The target is a lipocalin-like domain-containing protein from Bacteroidota.

Target sequence: MKYLFLPGCLFFFSAMLKAQSGFPRSWEGNWKGELLWYTETGKEPKKVNMELRIRRQDTAWGWQLIYGSPSEDNRPYTLFAKDTARGHWAINEHNDIVLDQFFLAGRLSGAFTVGNTTILNTYQLQGDSLVVEFNNLQAKPLSTSGKGTAESPAVESYRVKGYQRAVLRRK

Starting nanobody, numbered sequentially along its chain: QLQLVESGGGLVQAGGSMRLSCAASGTINRLSVGWHRQAPGKQRELVAKISVFGTDYDDSVKGRFTISRDNTKNTVYLQMNSLKVEDTAVYYCAAGDFFLDEWSYWGQGTQVTVSS

Modelled complex:
Amino acid sequence: MKYLFLPGCLFFFSAMLKAQSGFPRSWEGNWKGELLWYTETGKEPKKVNMELRIRRQDTAWGWQLIYGSPSEDNRPYTLFAKDTARGHWAINEHNDIVLDQFFLAGRLSGAFTVGNTTILNTYQLQGDSLVVEFNNLQAKPLSTSGKGTAESPAVESYRVKGYQRAVLRRK
Amino acid sequence: QLQLVESGGGLVQAGGSMRLSCAASGTINRLSVGWHRQAPGKQRELVAKISVFGTDYDDSVKGRFTISRDNTKNTVYLQMNSLKVEDTAVYYCAAGDFFLDEWSYWGQGTQVTVSS
Repeated sequence: MKYLFLPGCLFFFSAMLKAQSGFPRSWEGNWKGELLWYTETGKEPKKVNMELRIRRQDTAWGWQLIYGSPSEDNRPYTLFAKDTARGHWAINEHNDIVLDQFFLAGRLSGAFTVGNTTILNTYQLQGDSLVVEFNNLQAKPLSTSGKGTAESPAVESYRVKGYQRAVLRRK
Repeated sequence: QLQLVESGGGLVQAGGSMRLSCAASGTINRLSVGWHRQAPGKQRELVAKISVFGTDYDDSVKGRFTISRDNTKNTVYLQMNSLKVEDTAVYYCAAGDFFLDEWSYWGQGTQVTVSS
């Protein structure tokens, strides 16, 4: 009985458990950088300051998105778990909108449609940076192709309307 | 639902100035707000836009028109200087989230008539 609880072994196990802490706890912080917005017609991207503030809030996590400054565009969202065994999370906008999010391969991703725009969002911690990407698609297909056979299945193709990217650093 | 109400239109001499107002029923600081115009027999066109990314203008109005925003009053303005007869149109205020690149809310329009 005493052999299983040697001080060195117990301390080693505790250190290993801490080292394996992950999303969303390891993502906590005030992340700041510049969001670049590329459109179909623009040669140079538009730029805006971007912050993402991630903080534990009881049983959920603050997911505060700021564009420009808090007085300009402040989105105090909340990240919460739905089924963590399947990596299923959601972002609550607190306006009756809840956006499903999926933690897969170290990335938090979601896709949602509003009007004629589908947005694919991706968040990923890469070293000391939190990389944020938004892909904007036209919700209705641009074109269809394929003969509808096994060798040539029917395929829908979509217009890409825009792309946003930010590399945020903890501040 | 957010409501937008334009005001300030009317008759003005060529070379004159006019200021349009767009009053919103709620908070607009998170939105892109744009002024559009539609001349008789023409399609509606975006003239000026303001968002967190700054302002954008159609080439036909650059240097003459200025869009601005007062978030404490939930109001967007279009200052129109050096007006031309071809600026005659119904002017519409519209708003939407900048991520959508779509106009979700529209006002009823205000007539601007520029006489020679």

Every structure and every change in binding described here is a prediction, not a measurement.

Round 1 makes the replacements R30N/D97Y in the starting nanobody. All told, the variant is predicted to bind about as well. Binder N30 keeps the contact with target D73 and adds a backbone hydrogen bond to target R75. Binder Y97 gives up a salt bridge to target R75 for hydrogen bonds to E93 and N95, while binder F99 loses some packing. Gains and losses may cancel, and the start remains the current lead.

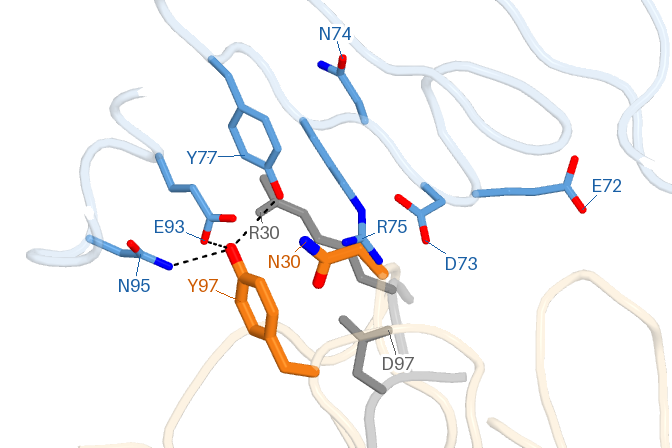
R30N/D97Y near target D73, R75, E93 and N95, with old side chains gray, new ones orange and target residues blue. In every panel, a dashed line is a polar contact in that particular model; the text counts only contacts that most of the models share.

In round 2, the F53I/F99Q change is roughly neutral for predicted binding and is not kept. Binder I53 still lies against target W37, K46 and V48 but loses K47. Binder Q99 loses the phenylalanine's contact with target F134 but hydrogen-bonds to Y67, R75 and Q164, so polar contacts may compensate for lost packing.

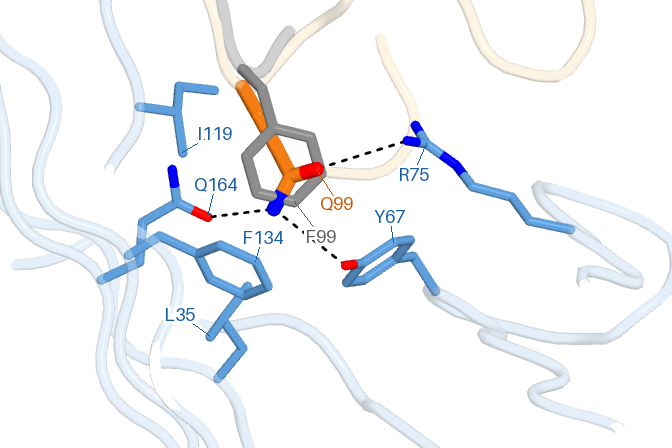
F99Q among target Y67, R75, F134 and Q164.

In models of the complex, round 3's N29S/V52I variant binds about as favorably as the current lead, which stays. Binder S29 loses the hydrogen bond to the target's S71 backbone. Binder I52 stays against target E72 and exchanges V48 for Y67, plausibly an even trade.

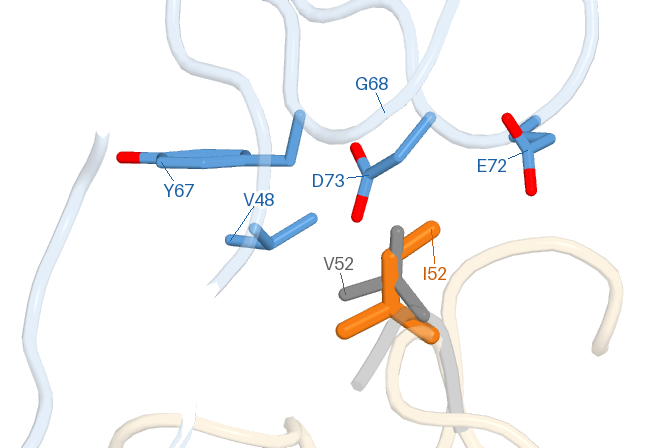
V52I beside target V48, Y67 and E72.

Following F98G/D101P in round 4, the target is expected to be bound far worse. Binder F98 rests on target Y67 in the current lead, and binder D101 only grazes target K161. The variant cannot be placed reliably, so its contacts are unknown. Glycine removes a ring and proline restricts the backbone, and either could unsettle the binder's CDR3 loop.

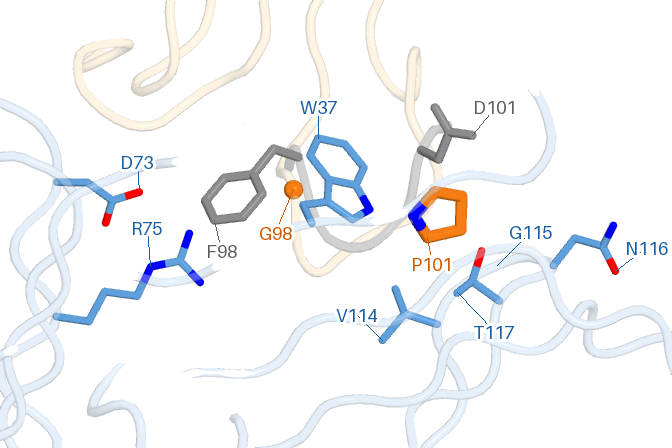
F98G/D101P laid onto the earlier pose, near target W37, R75 and T117.

Round 5's N29R/L100M is predicted to leave binding about unchanged, and is set aside. Binder R29 retains the hydrogen bond to the target's S71 backbone. Binder M100 still covers target V114 and T117 and reaches I119, but the backbone hydrogen bonds to target T117 and K161 disappear. This patch seems to accept more than one hydrophobic shape.

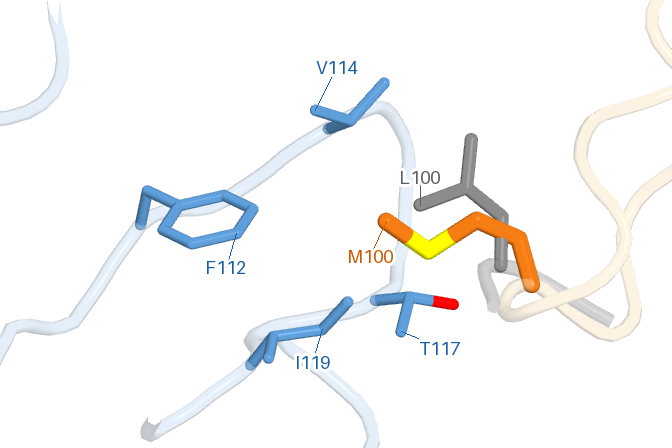
L100M beside target F112, V114, T117 and I119.

Round 6 turns to D56E/E102Y: predicted binding improves. The longer binder E56 preserves the salt bridge to target K46. Binder E102 hydrogen-bonds to target N116 and T117 and pairs with K161, whereas tyrosine lies against target V114 and G115. Binder D101 now takes over the K161 salt bridge, so the loop may gain nonpolar contact without sacrificing a charge pair. Neither replacement is tested alone, and both pass into the current lead.

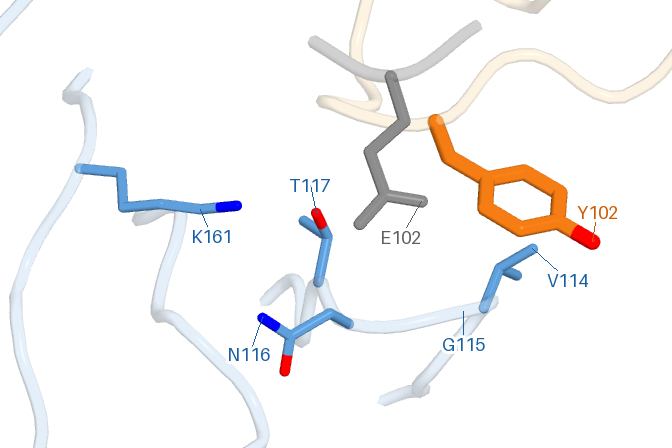
E102Y near target V114, G115, T117 and K161.

Round 7 tries F98Y/F99R. All told, the variant is computed to bind far more weakly. In the current lead, binder F98 contacts target W37 and Y67, and binder F99 contacts target Y67, F134 and Q164. No dependable pose emerges, but a hydroxyl and a positive charge may suit these aromatic surroundings poorly, especially with target R75 nearby.

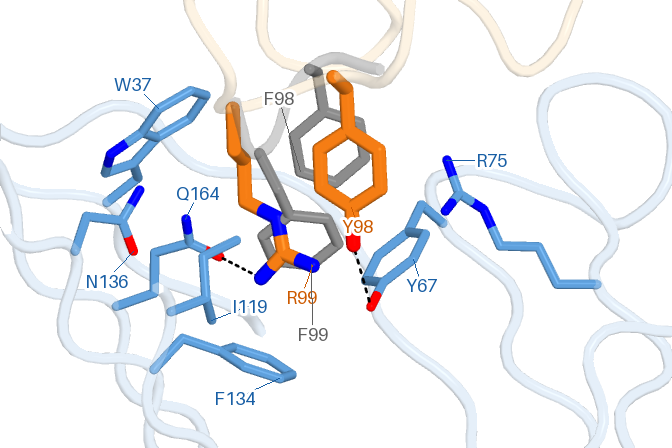
F98Y/F99R among target W37, Y67, R75 and F134.

The F53D/D97Y change in round 8 badly hurts predicted binding and leaves the pose uncertain. It puts a charge where binder F53 covers target W37, K46, K47 and V48, and removes the acid paired with target R75. D97Y is tolerated in round 1, which casts suspicion on F53D, although the background differs.

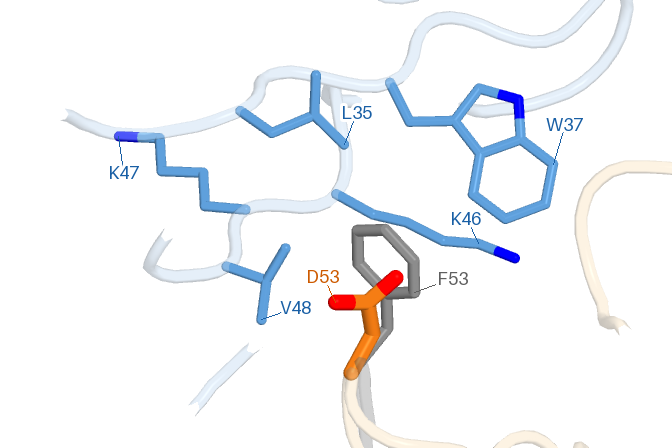
F53D laid onto the earlier pose, near target W37, K46, K47 and V48.

When modelled with the target, round 9's N29S/F53Y variant binds far less favorably than the current lead, with no trustworthy placement. Serine may forfeit binder N29's hydrogen bond to target S71, as it does without evident harm in round 3. The added hydroxyl may therefore fit badly near target W37 and V48, but the contacts cannot settle this.

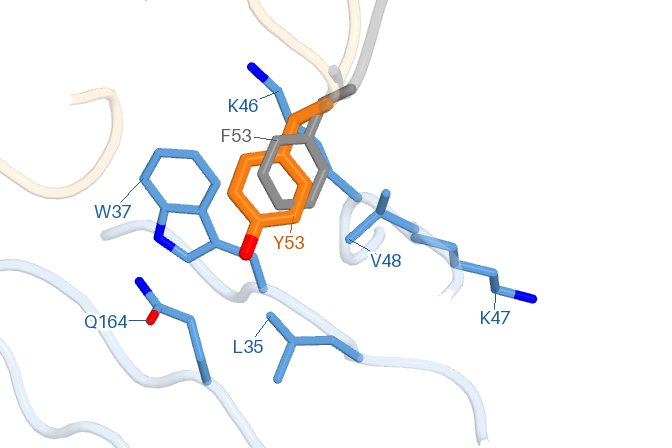
F53Y beside target L35, W37 and V48.

After D97S/F99I in round 10, binding is expected to be much worse, and the new contacts are unresolved. Serine cannot reproduce binder D97's salt bridge to target R75, and branched isoleucine may poorly replace the flat ring against target Y67 and F134.

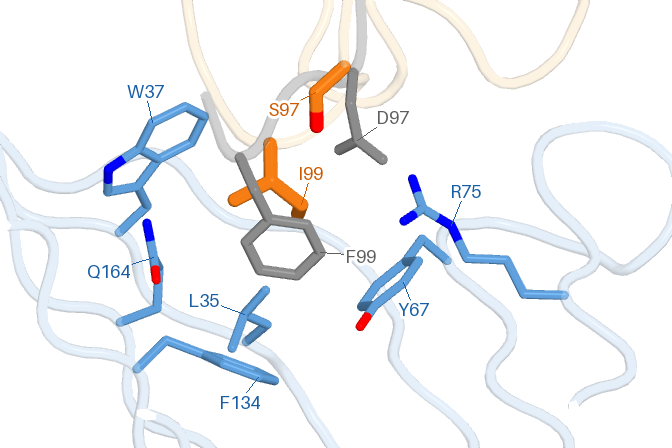
D97S/F99I laid onto the earlier pose, near target Y67, R75 and F134.

F99G/D101Y, in round 11, is predicted to render the nanobody a far weaker binder. It strips away the ring that meets target Y67, F134 and Q164, along with the charge paired with target K161. Either loss could matter, and there is no reliable structure to consult.

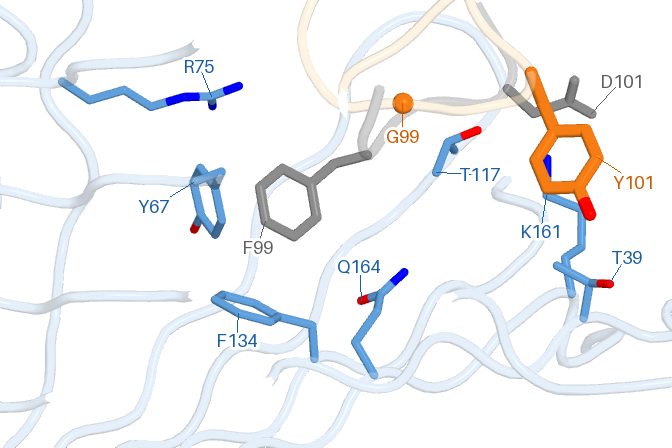
F99G/D101Y laid onto the earlier pose, near target Y67, F134 and K161.

Round 12 concerns D97Y/F98M: computed binding worsens sharply, and the variant has no settled position. The acid facing target R75 is gone, and flexible methionine replaces the ring against target W37 and Y67. Given round 1, the ring may be the costlier loss.

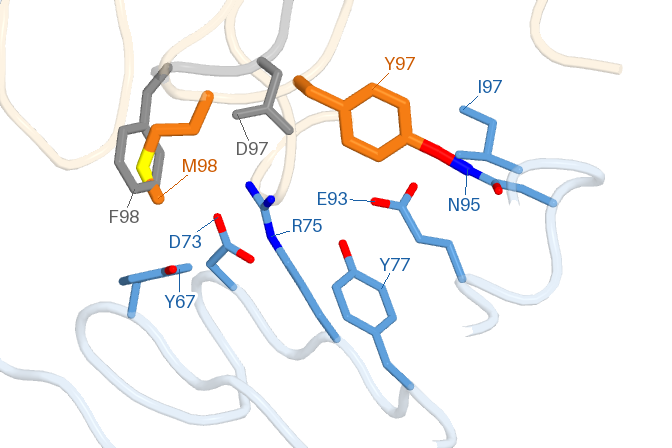
D97Y/F98M near target Y67, R75, E93 and N95.

Round 13 brings F53M/F98L. All told, the variant is predicted to bind much more weakly. Both binder phenylalanines touch target W37 in the current lead. The new geometry is uncertain, but both replacements are nonpolar, suggesting that hydrophobicity alone is not enough here.

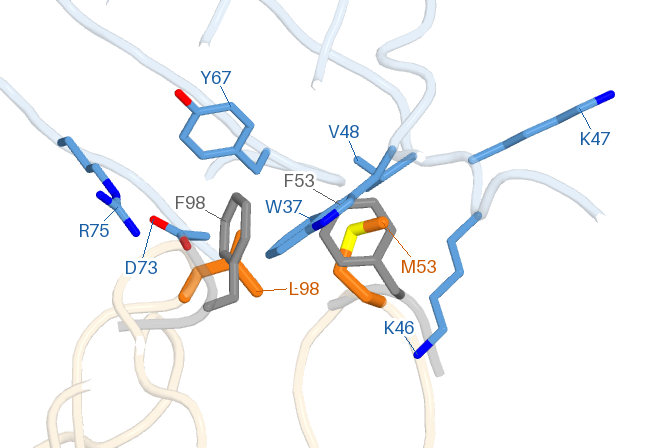
F53M/F98L around target W37, V48 and Y67.

In round 14, the F99I/L100F change greatly harms modelled binding and yields no convincing pose. It removes a ring from beside target Y67 and F134 and adds one where binder L100 meets target V114, T117 and I119. The added ring apparently cannot stand in for the lost one.

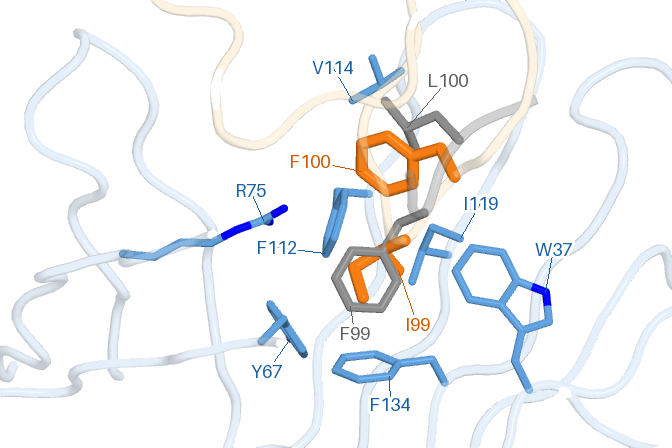
F99I/L100F among target Y67, F112, V114 and F134.

In the computed complex, round 15's D97N/F98L variant binds far less favorably than the current lead. Asparagine keeps binder D97's size but lacks the charge that attracts target R75, and leucine offers target W37 and Y67 no aromatic face. Both explanations are tentative, since the variant's placement is unclear.

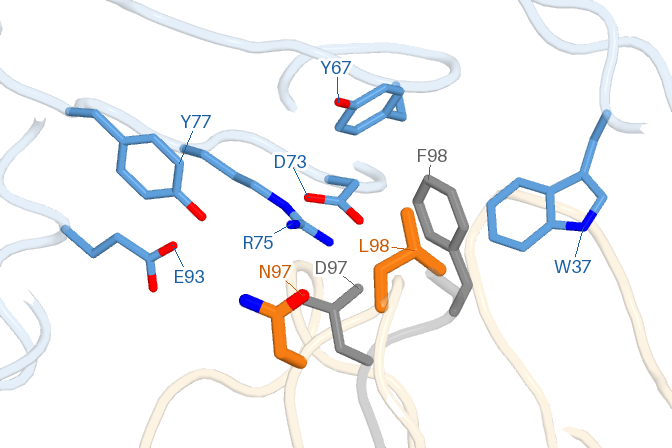
D97N/F98L near target W37, Y67 and R75.

Following N29H/L100F in round 16, the target is expected to be bound better. Binder H29 loses the hydrogen bond to target S71 and only brushes that loop. Binder F100 keeps target V114 and exchanges T117 and I119 for F112, which binder F99 now touches too. This aromatic cluster is a plausible source of the gain, and the result points to F99I as the likelier problem in round 14. The variant becomes the current lead.

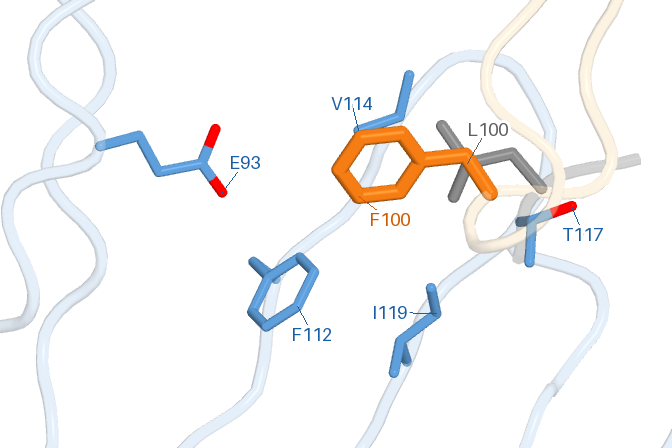
L100F beside target F112, V114, T117 and I119.

Round 17's H29N/R30G is predicted to make the binder stronger than the current lead. The restored binder N29 hydrogen-bonds to the target backbone at P70, S71 and N74 and rests against D73. Binder R30 touches target D73 but holds its positive charge close to target R75. Glycine removes that likely repulsion and forms a backbone-to-backbone hydrogen bond with target E72, perhaps letting the binder's CDR1 loop settle closer. Both replacements are carried forward.

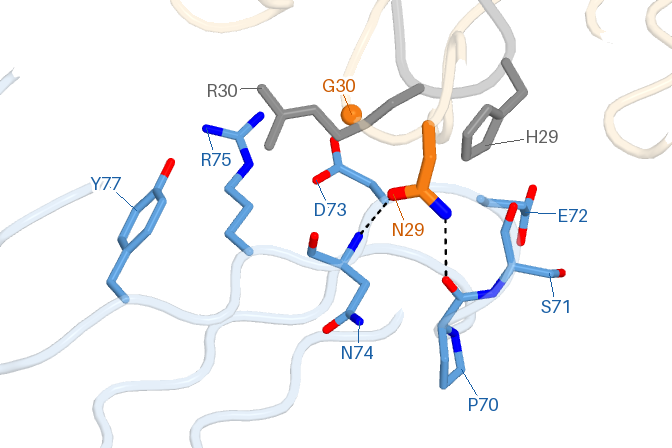
H29N/R30G alongside target P70, S71, E72, N74 and R75.

Round 18 examines N29S/F98Q: predicted binding worsens. Of the asparagine's hydrogen bonds, binder S29 keeps only that to target S71. Binder Q98 trades packing against target W37 and Y67 for a hydrogen bond to D73, and binder D101 loses its salt bridge to target K161. Binder F99 picks up target L35 and W37, apparently too little to compensate, so the current lead stands.

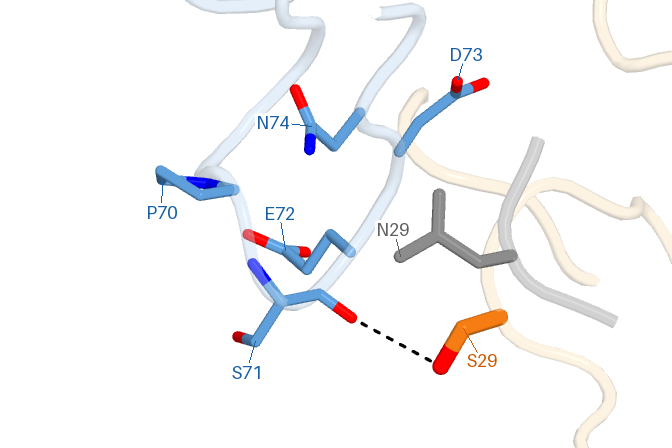
N29S beside target P70, S71, D73 and N74.

The best design is that of round 17, which differs from the start by R30G/D56E/L100F/E102Y. It is predicted to bind far better than the start, with moderate confidence in the modelled interface.

Final sequence: QLQLVESGGGLVQAGGSMRLSCAASGTINGLSVGWHRQAPGKQRELVAKISVFGTEYDDSVKGRFTISRDNTKNTVYLQMNSLKVEDTAVYYCAAGDFFFDYWSYWGQGTQVTVSS

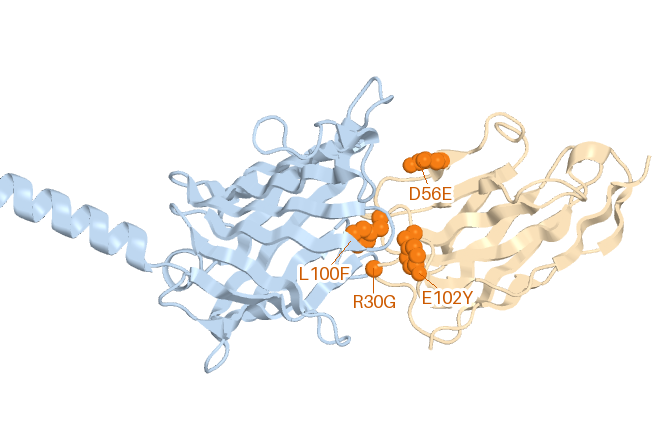
The whole final complex, with the target pale blue, the binder pale orange and side chains that differ from the start as orange spheres.

For this target, the predictions favor a binder with an aromatic core: F53 against target W37 and V48, F98 against target W37 and Y67, F99 against target Y67 and F134, and F100 against target F112, V114 and I119. Binder Y102 adds further cover for target V114. Around that core they favor acids at binder positions 56, 97 and 101, paired with target K46, R75 and K161 respectively. In CDR1, they favor asparagine at 29 and glycine at 30, which hydrogen-bond to the target backbone between P70 and N74.

The predictions argue against replacing binder F98, since every variant lacking it fares worse, and probably against a positive charge beside target R75. Changes to binder F53, D97 and F99 are also risky, although I53, Y97 and Q99 are tolerated in the starting background, where they keep packing or find new hydrogen bonds. All replacements come in pairs, so these preferences for single positions remain inferences.